The target was the ribosome-associated L7Ae-like protein from Clostridiaceae, or possibly one domain of it.

Target sequence: MPEGDNQRVVGIKQTLKALKKYECKVVYIAKEADKHLVQPIIDLAESKAIEIVYMDTMKELGEFCRIDVGAAAALELK

Its site was largely helical, with hydrophobic side chains among lysines and other polar residues, bordered by a strand and loops. The binder was a 123-residue nanobody, numbered sequentially along its chain rather than by an antibody scheme.

Starting design: QVQLVESGGGLVQAGGSLRLSCAASGFTSDIFYAGWYRQAPGKEREFVAAIYEIVDKTYYADSVKGRFTISRDNAKNTVYLQMNSLKPEDTAVYYCAVDDEDTDNYRGGLDYWGQGTQVTVSS

This is the structural model for those sequences.
């Protein structure tokens, strides 16, 4: 079971795996991300009625996730 | 060492068919993403088709939808692109690209690319 209000997963693969496995609160997508790499995340989140929040840049999303690099996608668990 | 080797390209008349293969070797983990891209002279590389094993989904560029089919043979570690009803506009170098499950790729992007195979469609 996820702990607390916000347990976060970062990265395209990790986000897609978490969407399949767990109940999810919100998905973050960087607008700069390669559309063809993030499309499965978008499709799955929409099919489960999970909110998608777009951030302008991969740098912004990476900083939000507190990592040293940019990120294309991330997810918060319920 | 990870290697991707495309094959199956060639010269074909408009309306014809080709089947491209991308043999993957040297991977120590399962393939997460496999896709085909193409680049015509003087143009940027463009997306053609992708297969995502984890969600059992395929995706296609609008320009090829209904004509091209991507598939994968996991036993052979090979990705295919069946190209039907070919048009002169499909003329390009076709590249396969893959991403495995073990790569920590926060930014996205594809880590492994083949050297390409030429497809030429004559009118």

All structures and binding outcomes here came from computational prediction, and none was measured in an experiment.

In the starting model, the nanobody's CDR1 rested against target Lys13, Leu16 and Leu37. CDR2 spanned target Leu16 to Lys20 and His36 to Asp43, while CDR3 engaged target Lys13 and reached across to Val10, Met58 and the loop from Ile67 to Ala72. Each candidate was made from the best design so far, called the template, and compared with it. All mutations were in the binder.

The first candidate carried p.Tyr59Phe in CDR2 and p.Glu101Gln in CDR3. The predicted effect was negative, and the template stayed. Phe59 still lay against target Gln39 and Pro40 but, lacking a hydroxyl, lost tyrosine's hydrogen bond to Asp43. Gln101 gained packing and a backbone hydrogen bond with target Lys17, which glutamate had only grazed, and binder Tyr37 picked up target His36. The missing bond to Asp43 was a plausible cost, though neither mutation was tested alone.

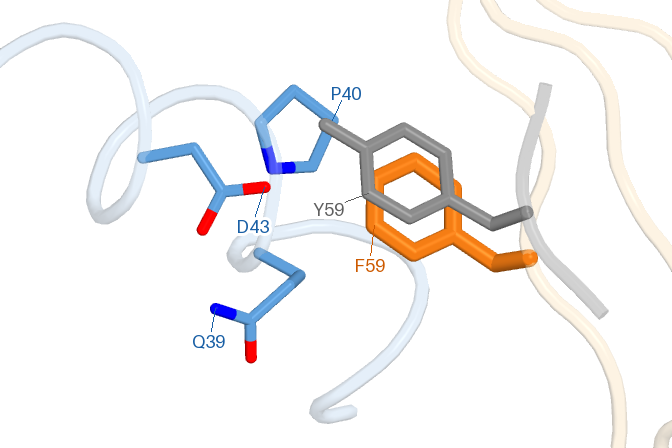
The p.Tyr59Phe mutation near target Gln39, Pro40 and Asp43, with the old side chain gray, the new one orange and target residues blue. Here and below, any dashes link polar atoms that lie close in one sampled model; the text follows the consensus of the predictions, so the two can differ.

Next, p.Tyr59Thr was combined with p.Asp100Gly and p.Glu101Leu in CDR3. This candidate scored below the template and was dropped. Its pose was too uncertain for contacts to be read. Threonine may have been too short to replace Tyr59, and glycine may have loosened the backbone through which Asp100 had bonded to target Lys13.

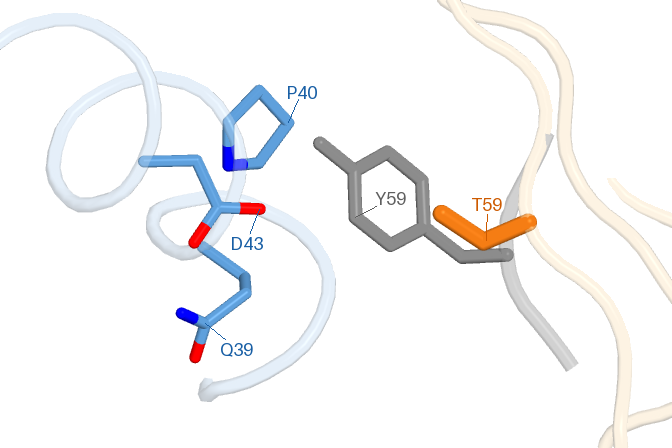
The p.Tyr59Thr mutation with target Gln39, Pro40 and Asp43.

The single CDR2 mutation p.Tyr52Phe was predicted to be advantageous, and it became part of the template. Tyr52 had hydrogen-bonded to the backbone of target His36 and Leu37 while resting on Pro40. Phe52 gave up those bonds and packed against both Leu37 and Pro40, and binder Phe32 now reached target Ile12. This hydrophobic patch apparently preferred a plain ring to one with a polar tip.

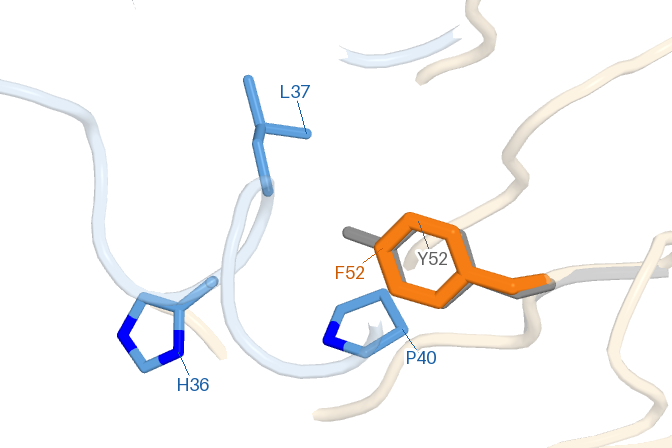
The p.Tyr52Phe mutation with target His36, Leu37 and Pro40.

In CDR3, p.Gly109Ala was predicted to be tolerated, with no advantage, and was not kept. Glycine had only brushed target Leu37, and alanine made no stable contact, so little was at stake in the added methyl group.

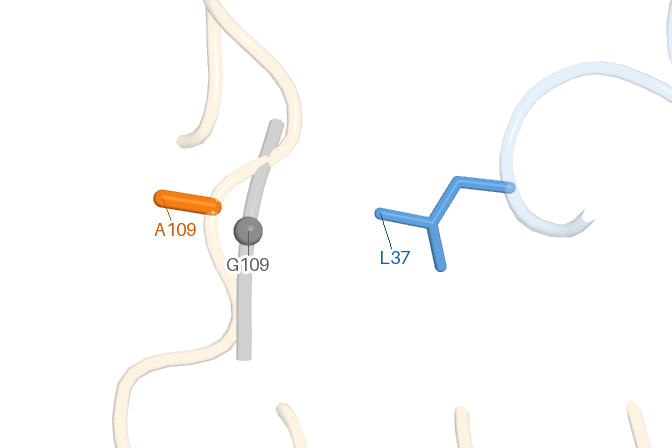
The p.Gly109Ala mutation with target Leu37.

A candidate with p.Phe32Asp in CDR1, the reversion p.Phe52Tyr and p.Glu101Asp was a poorer predicted binder and was set aside. Phe32 had covered target Ile12, Lys13 and Leu16, whereas aspartate merely skimmed Lys13 and Lys17. Tyr52 again bonded to the target's His36 backbone but left Leu37. Asp101 preserved the salt bridge to target Lys17 that Glu101 made in this template, so the weakened hydrophobic packing was the likelier cause.

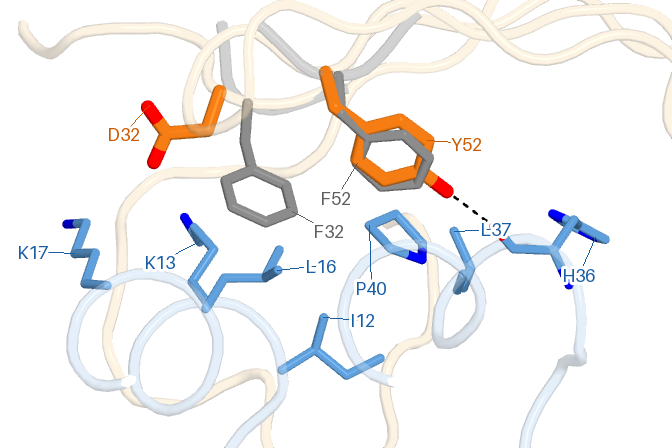
The p.Phe52Tyr and p.Phe32Asp mutations with target Ile12, Lys13, Leu16, His36, Leu37 and Pro40.

Together, p.Phe32Arg, p.Asp100Leu and p.Glu101Tyr gave a large predicted loss, leaving the template unchanged. No reliable pose emerged, so any explanation was tentative. The mutations removed the Phe32 ring and added a positive charge while deleting acidic groups, probably a poor match for target Lys13 and Lys17.

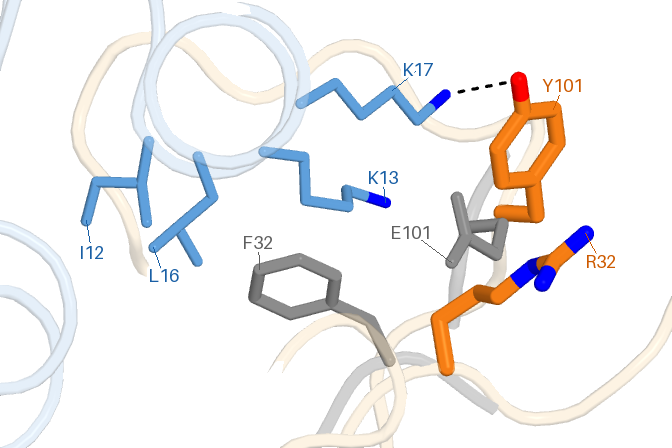
The p.Phe32Arg and p.Glu101Tyr mutations with target Ile12, Lys13, Leu16 and Lys17.

On its own, p.Glu101Met scored level with the template and was not adopted. The salt bridge to target Lys17 gave way to packing against the same residue. Lysine has a hydrocarbon stem as well as a charged tip, and the two ways of meeting it seemed about equivalent here.

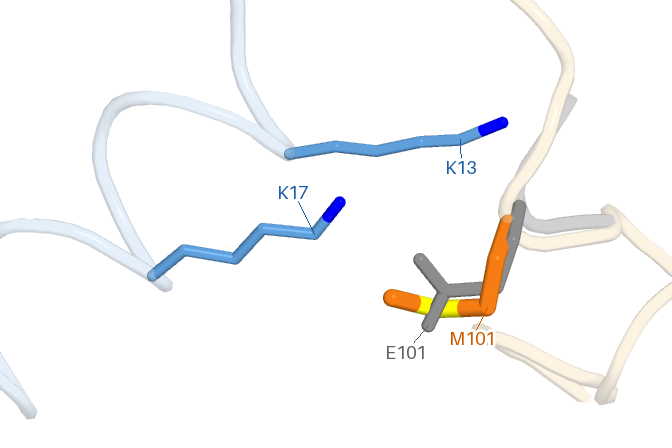
The p.Glu101Met mutation with target Lys13 and Lys17.

The next candidate joined p.Glu101Met to p.Ala34Met in CDR1 and p.Arg107Glu in CDR3. It brought a predicted gain, and all three were carried forward. Met101 again lay along target Lys17, and binder position 34 had no lasting target contact before or after. Glu107 packed against target Met58 and Gly70 as arginine had, and binder Leu110 gained contact with target Leu37. Since Met101 alone had been neutral, the benefit probably involved one or both of its partners, but the contacts did not settle which.

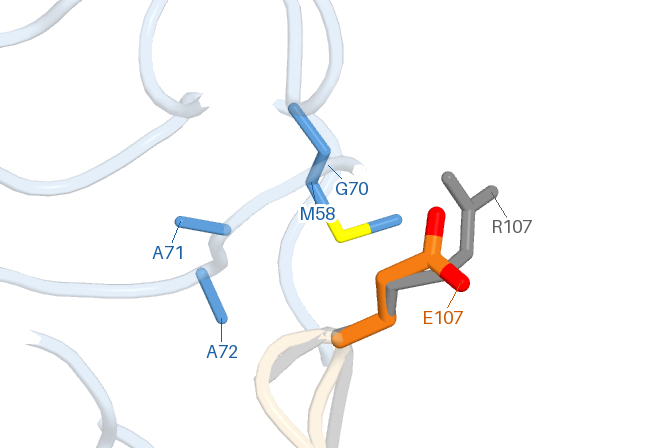
The p.Arg107Glu mutation with target Met58, Gly70, Ala71 and Ala72.

The CDR3 mutations p.Asp99Glu, p.Asp104Pro and p.Gly108Met were predicted to be damaging together and were discarded. Glu99 kept the salt bridge to target Lys13 and added packing. Pro104 lost aspartate's faint contact with target Val10 and Gln14, while Met108 pressed on Ile12 and Leu37, which glycine had hardly reached. Binder Thr103 lost its hydrogen bond to target Lys13, suggesting a disturbed loop.

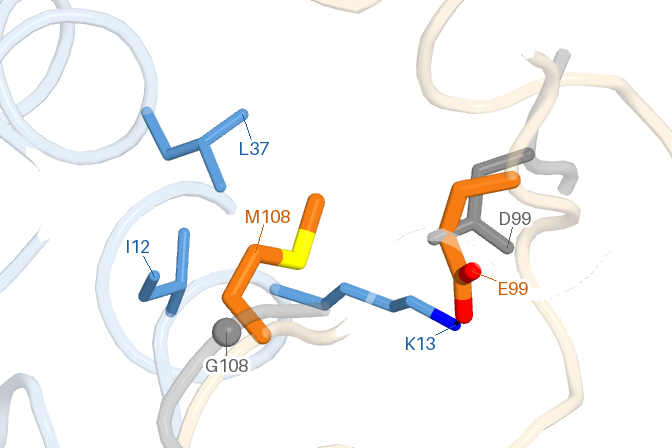
The p.Gly108Met and p.Asp99Glu mutations with target Ile12, Lys13 and Leu37.

Taken alone, p.Asp99Glu had a neutral predicted effect, and the template kept aspartate. Either acid formed the salt bridge to target Lys13, so the extra methylene seemed to matter little.

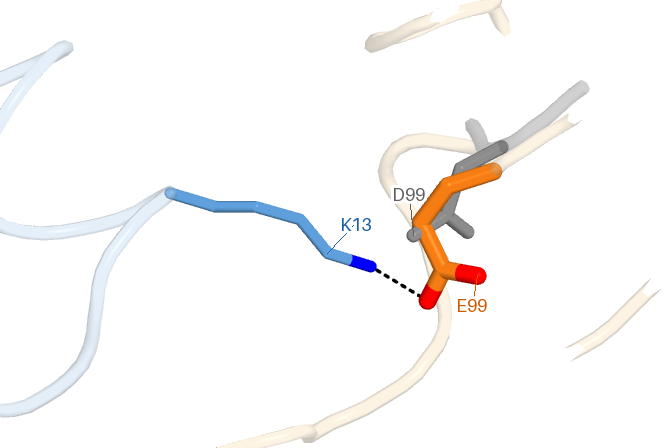
The p.Asp99Glu mutation with target Lys13.

With p.Phe52Trp, p.Asp104Ile and p.Gly108Ile, the candidate scored below the template and was not retained. Trp52 extended the ring's contacts from target Leu37 and Pro40 to Ile12 and Leu16. Ile108 also leaned on Ile12 and Leu37, and Ile104 stayed marginal. Meanwhile binder Phe32 lost target Ile12, Val55 lost Leu16, and Thr103 lost its bond to Lys13. The bulkier residues may simply have displaced their neighbors.

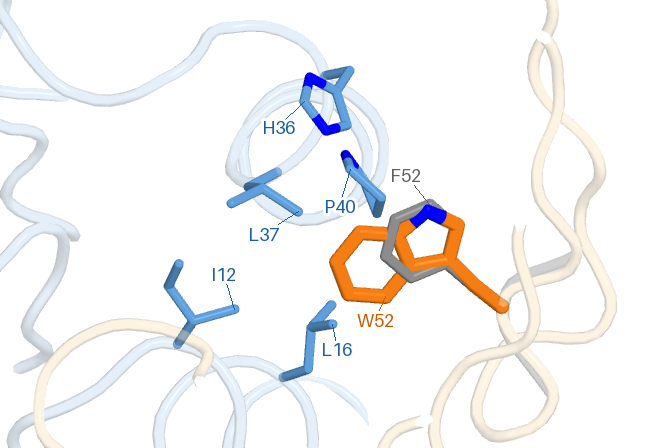
The p.Phe52Trp mutation with target Ile12, Leu16, His36, Leu37 and Pro40.

Combining p.Phe32Ile, p.Phe52Tyr and p.Asp104Gly produced a much poorer predicted binder, so the template stood. Ile32 held only target Lys13, giving up Ile12 and Leu16, and Tyr52 exchanged Leu37 for Leu16. Gly104 remained peripheral. Binder Val55 and Tyr59 also lost packing against target Leu16 and Asp43, respectively. Hydrophobic character alone appeared insufficient at position 32, although the accompanying mutations clouded that reading.

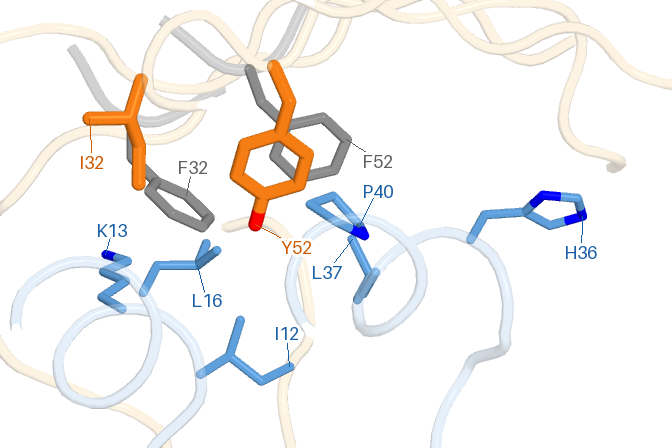
The p.Phe52Tyr and p.Phe32Ile mutations with target Ile12, Lys13, Leu16, His36, Leu37 and Pro40.

When p.Gly108Met was made by itself, the predicted effect was negative, and glycine stayed. Methionine packed against target Ile12 and Leu37, where glycine had scarcely touched, so added contact did not mean better predicted binding. The space may have been too tight for a large side chain, or the loop may have needed glycine's backbone freedom.

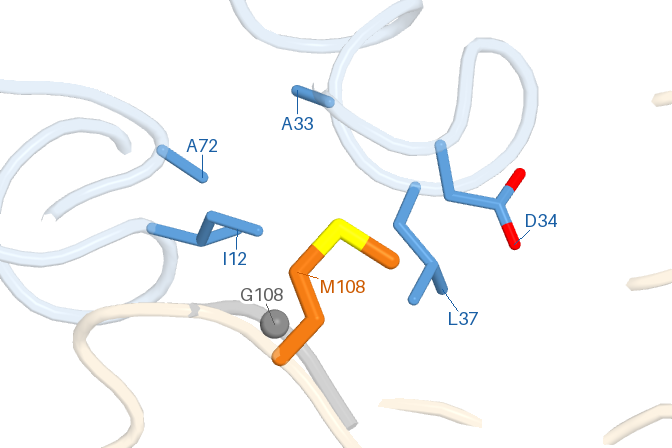
The p.Gly108Met mutation with target Ile12, Ala33, Asp34, Leu37 and Ala72.

Pairing p.Asp99Glu with p.Gly108Met gave a predicted loss, and neither was kept. Glu99 maintained the salt bridge and packed on target Lys13, while Met108 contacted Ile12, Lys13 and Leu37. Given the single mutations, methionine was the probable cause, and the longer acid did not compensate.

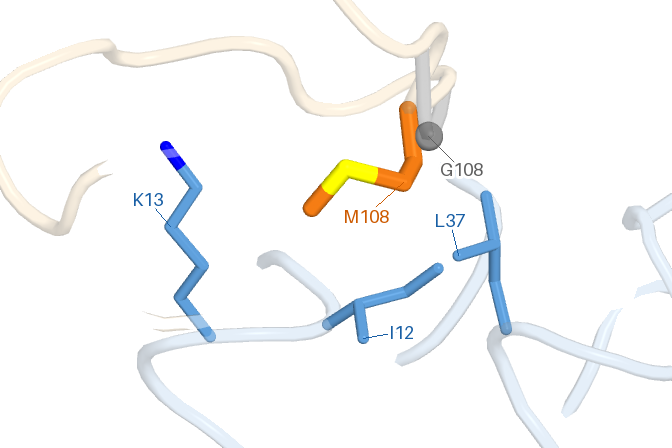
The p.Gly108Met mutation with target Ile12, Lys13 and Leu37.

A candidate bearing p.Val55Asp in CDR2 with p.Asp99Gln and p.Tyr106Leu in CDR3 scored far below the template and was dropped. Asp55 abandoned valine's packing on target Leu16 and Lys20, and uncharged Gln99 could not form the salt bridge to Lys13. Leu106 kept target Val10, Val69 and the backbone bond to Ala72, but lost Gly11 and Ile67. Hydrogen bonds from binder Ile54 and Thr103 vanished too. With so much weakened at once, no single mutation could be blamed.

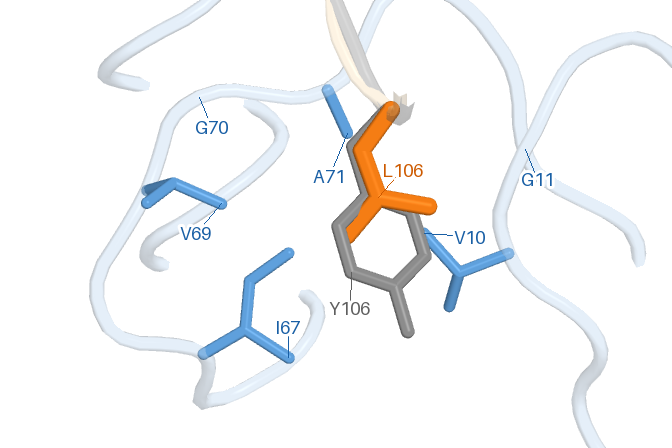
The p.Tyr106Leu mutation with target Val10, Gly11, Ile67, Val69, Gly70 and Ala71.

The set of p.Ile54Gln in CDR2 with p.Thr103Asp and p.Asp104Leu in CDR3 was predicted to be damaging and was not adopted. Gln54 retained the backbone hydrogen bond to target Lys20 but lost isoleucine's packing on Leu16 and Lys17. Asp103, despite its complementary charge, lost threonine's hydrogen bonds to target Lys13. New packing of Leu104 on target Gln14 apparently did not make up the difference.

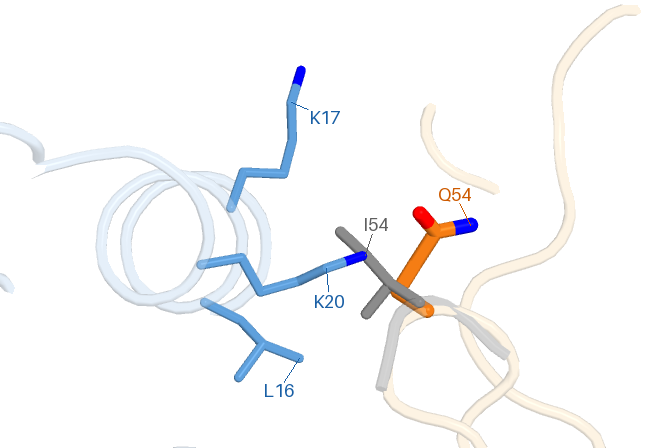
The p.Ile54Gln mutation with target Leu16, Lys17 and Lys20.

With p.Glu53Val in CDR2 and p.Gly109Arg in CDR3, the candidate was a better predicted binder, and it became the template. Position 53 made no stable target contact before or after, and Arg109 lacked even glycine's light touch on target Leu37. The contacts did not explain this result. An effect on loop shape or overall charge was possible, but the two mutations were never separated.

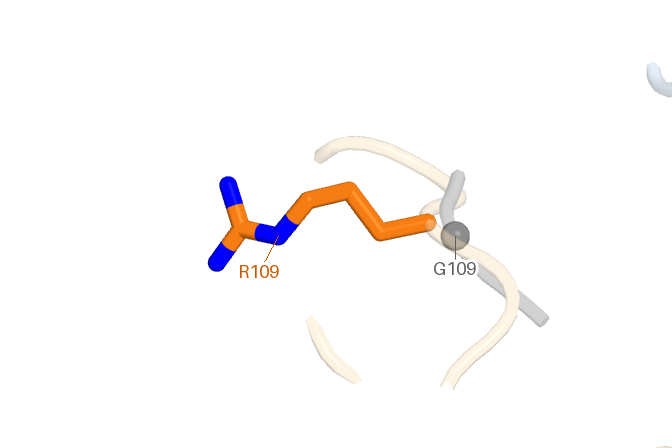
The p.Gly109Arg mutation, with no target residue close enough to be drawn.

Another candidate combined p.Thr58Ala in CDR2 with p.Asp104Pro and p.Gly108Met. Its predicted effect was negative, and the template held. Binder position 58 stayed out of contact, and Pro104 only grazed target Gln14. Met108 again settled on target Ile12 and Leu37, while binder Leu110 lost Leu37. Despite new contacts from binder Tyr37 and Ile54, the result matched the earlier cost of filling position 108.

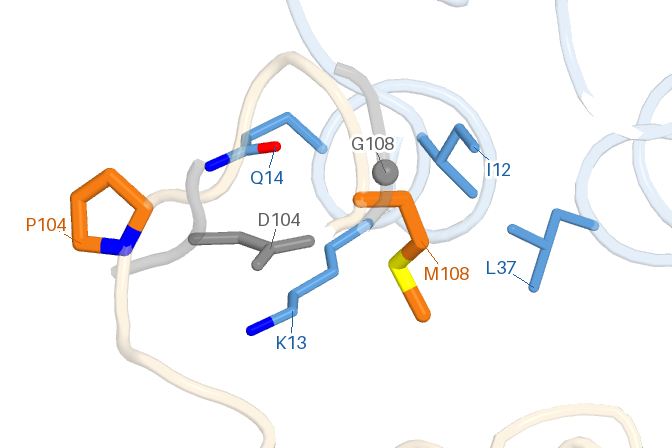
The p.Gly108Met and p.Asp104Pro mutations with target Ile12, Lys13, Gln14 and Leu37.

The mutations p.Ile54Pro, p.Tyr59Ser and, in CDR3, p.Asp102Glu led to a large predicted loss and were discarded. Pro54 kept the backbone bond to target Lys20 but no longer packed on Leu16 or Lys17. Little Ser59 lost all of tyrosine's contacts with target Gln39, Pro40 and Asp43. Position 102 had only skimmed target Lys13 before losing touch, so the stripping of CDR2 was the likelier explanation.

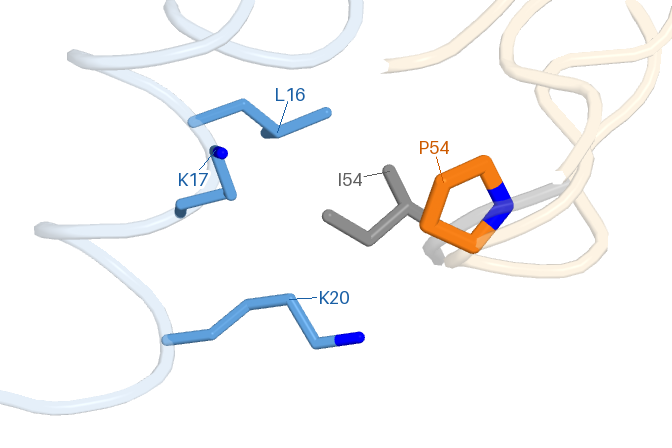
The p.Ile54Pro mutation with target Leu16, Lys17 and Lys20.

The best design overall carried p.Ala34Met, p.Tyr52Phe, p.Glu53Val, p.Glu101Met, p.Arg107Glu and p.Gly109Arg. It was a far better predicted binder than the start, although its interface was modelled with only moderate confidence.

Final design: QVQLVESGGGLVQAGGSLRLSCAASGFTSDIFYMGWYRQAPGKEREFVAAIFVIVDKTYYADSVKGRFTISRDNAKNTVYLQMNSLKPEDTAVYYCAVDDMDTDNYEGRLDYWGQGTQVTVSS

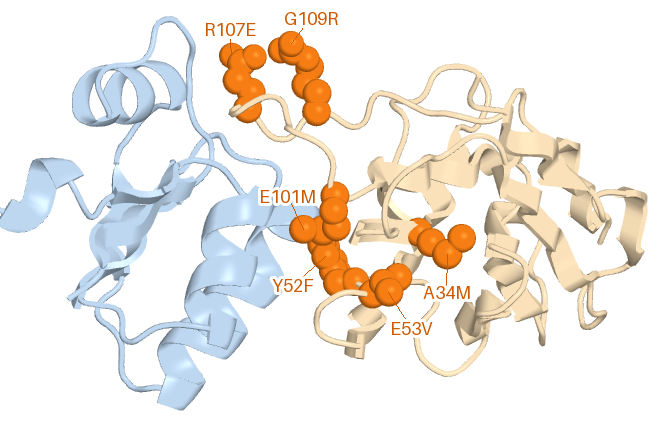
The whole final complex, with the target pale blue, the binder pale orange and side chains that differ from the start as orange spheres.

For this target, the predictions favored nonpolar packing over Ile12, Leu16, Leu37 and Pro40, supplied by binder Phe32, Phe52, Ile54 and Val55 and supported by Tyr33 and Leu110, with framework Phe47 against target His36. Around that patch they favored Tyr59 reaching target Asp43, an acid at binder position 99 for target Lys13, and Tyr106 lying against the target's strand and loop with its backbone bonded to Ala72. Most of these preferences were inferred from combined mutations. The clearest were for phenylalanine over tyrosine at binder position 52 and glycine over methionine at 108, while position 101 accepted either glutamate or methionine.

The predictions argued against bulk at binder position 108 and, less directly, against replacing the ring at 32, shortening 59, putting polar residues at 54 or 55, or removing the charge at 99. They also favored the sets that brought in Met34 with Glu107 and Val53 with Arg109, for reasons the contacts left open.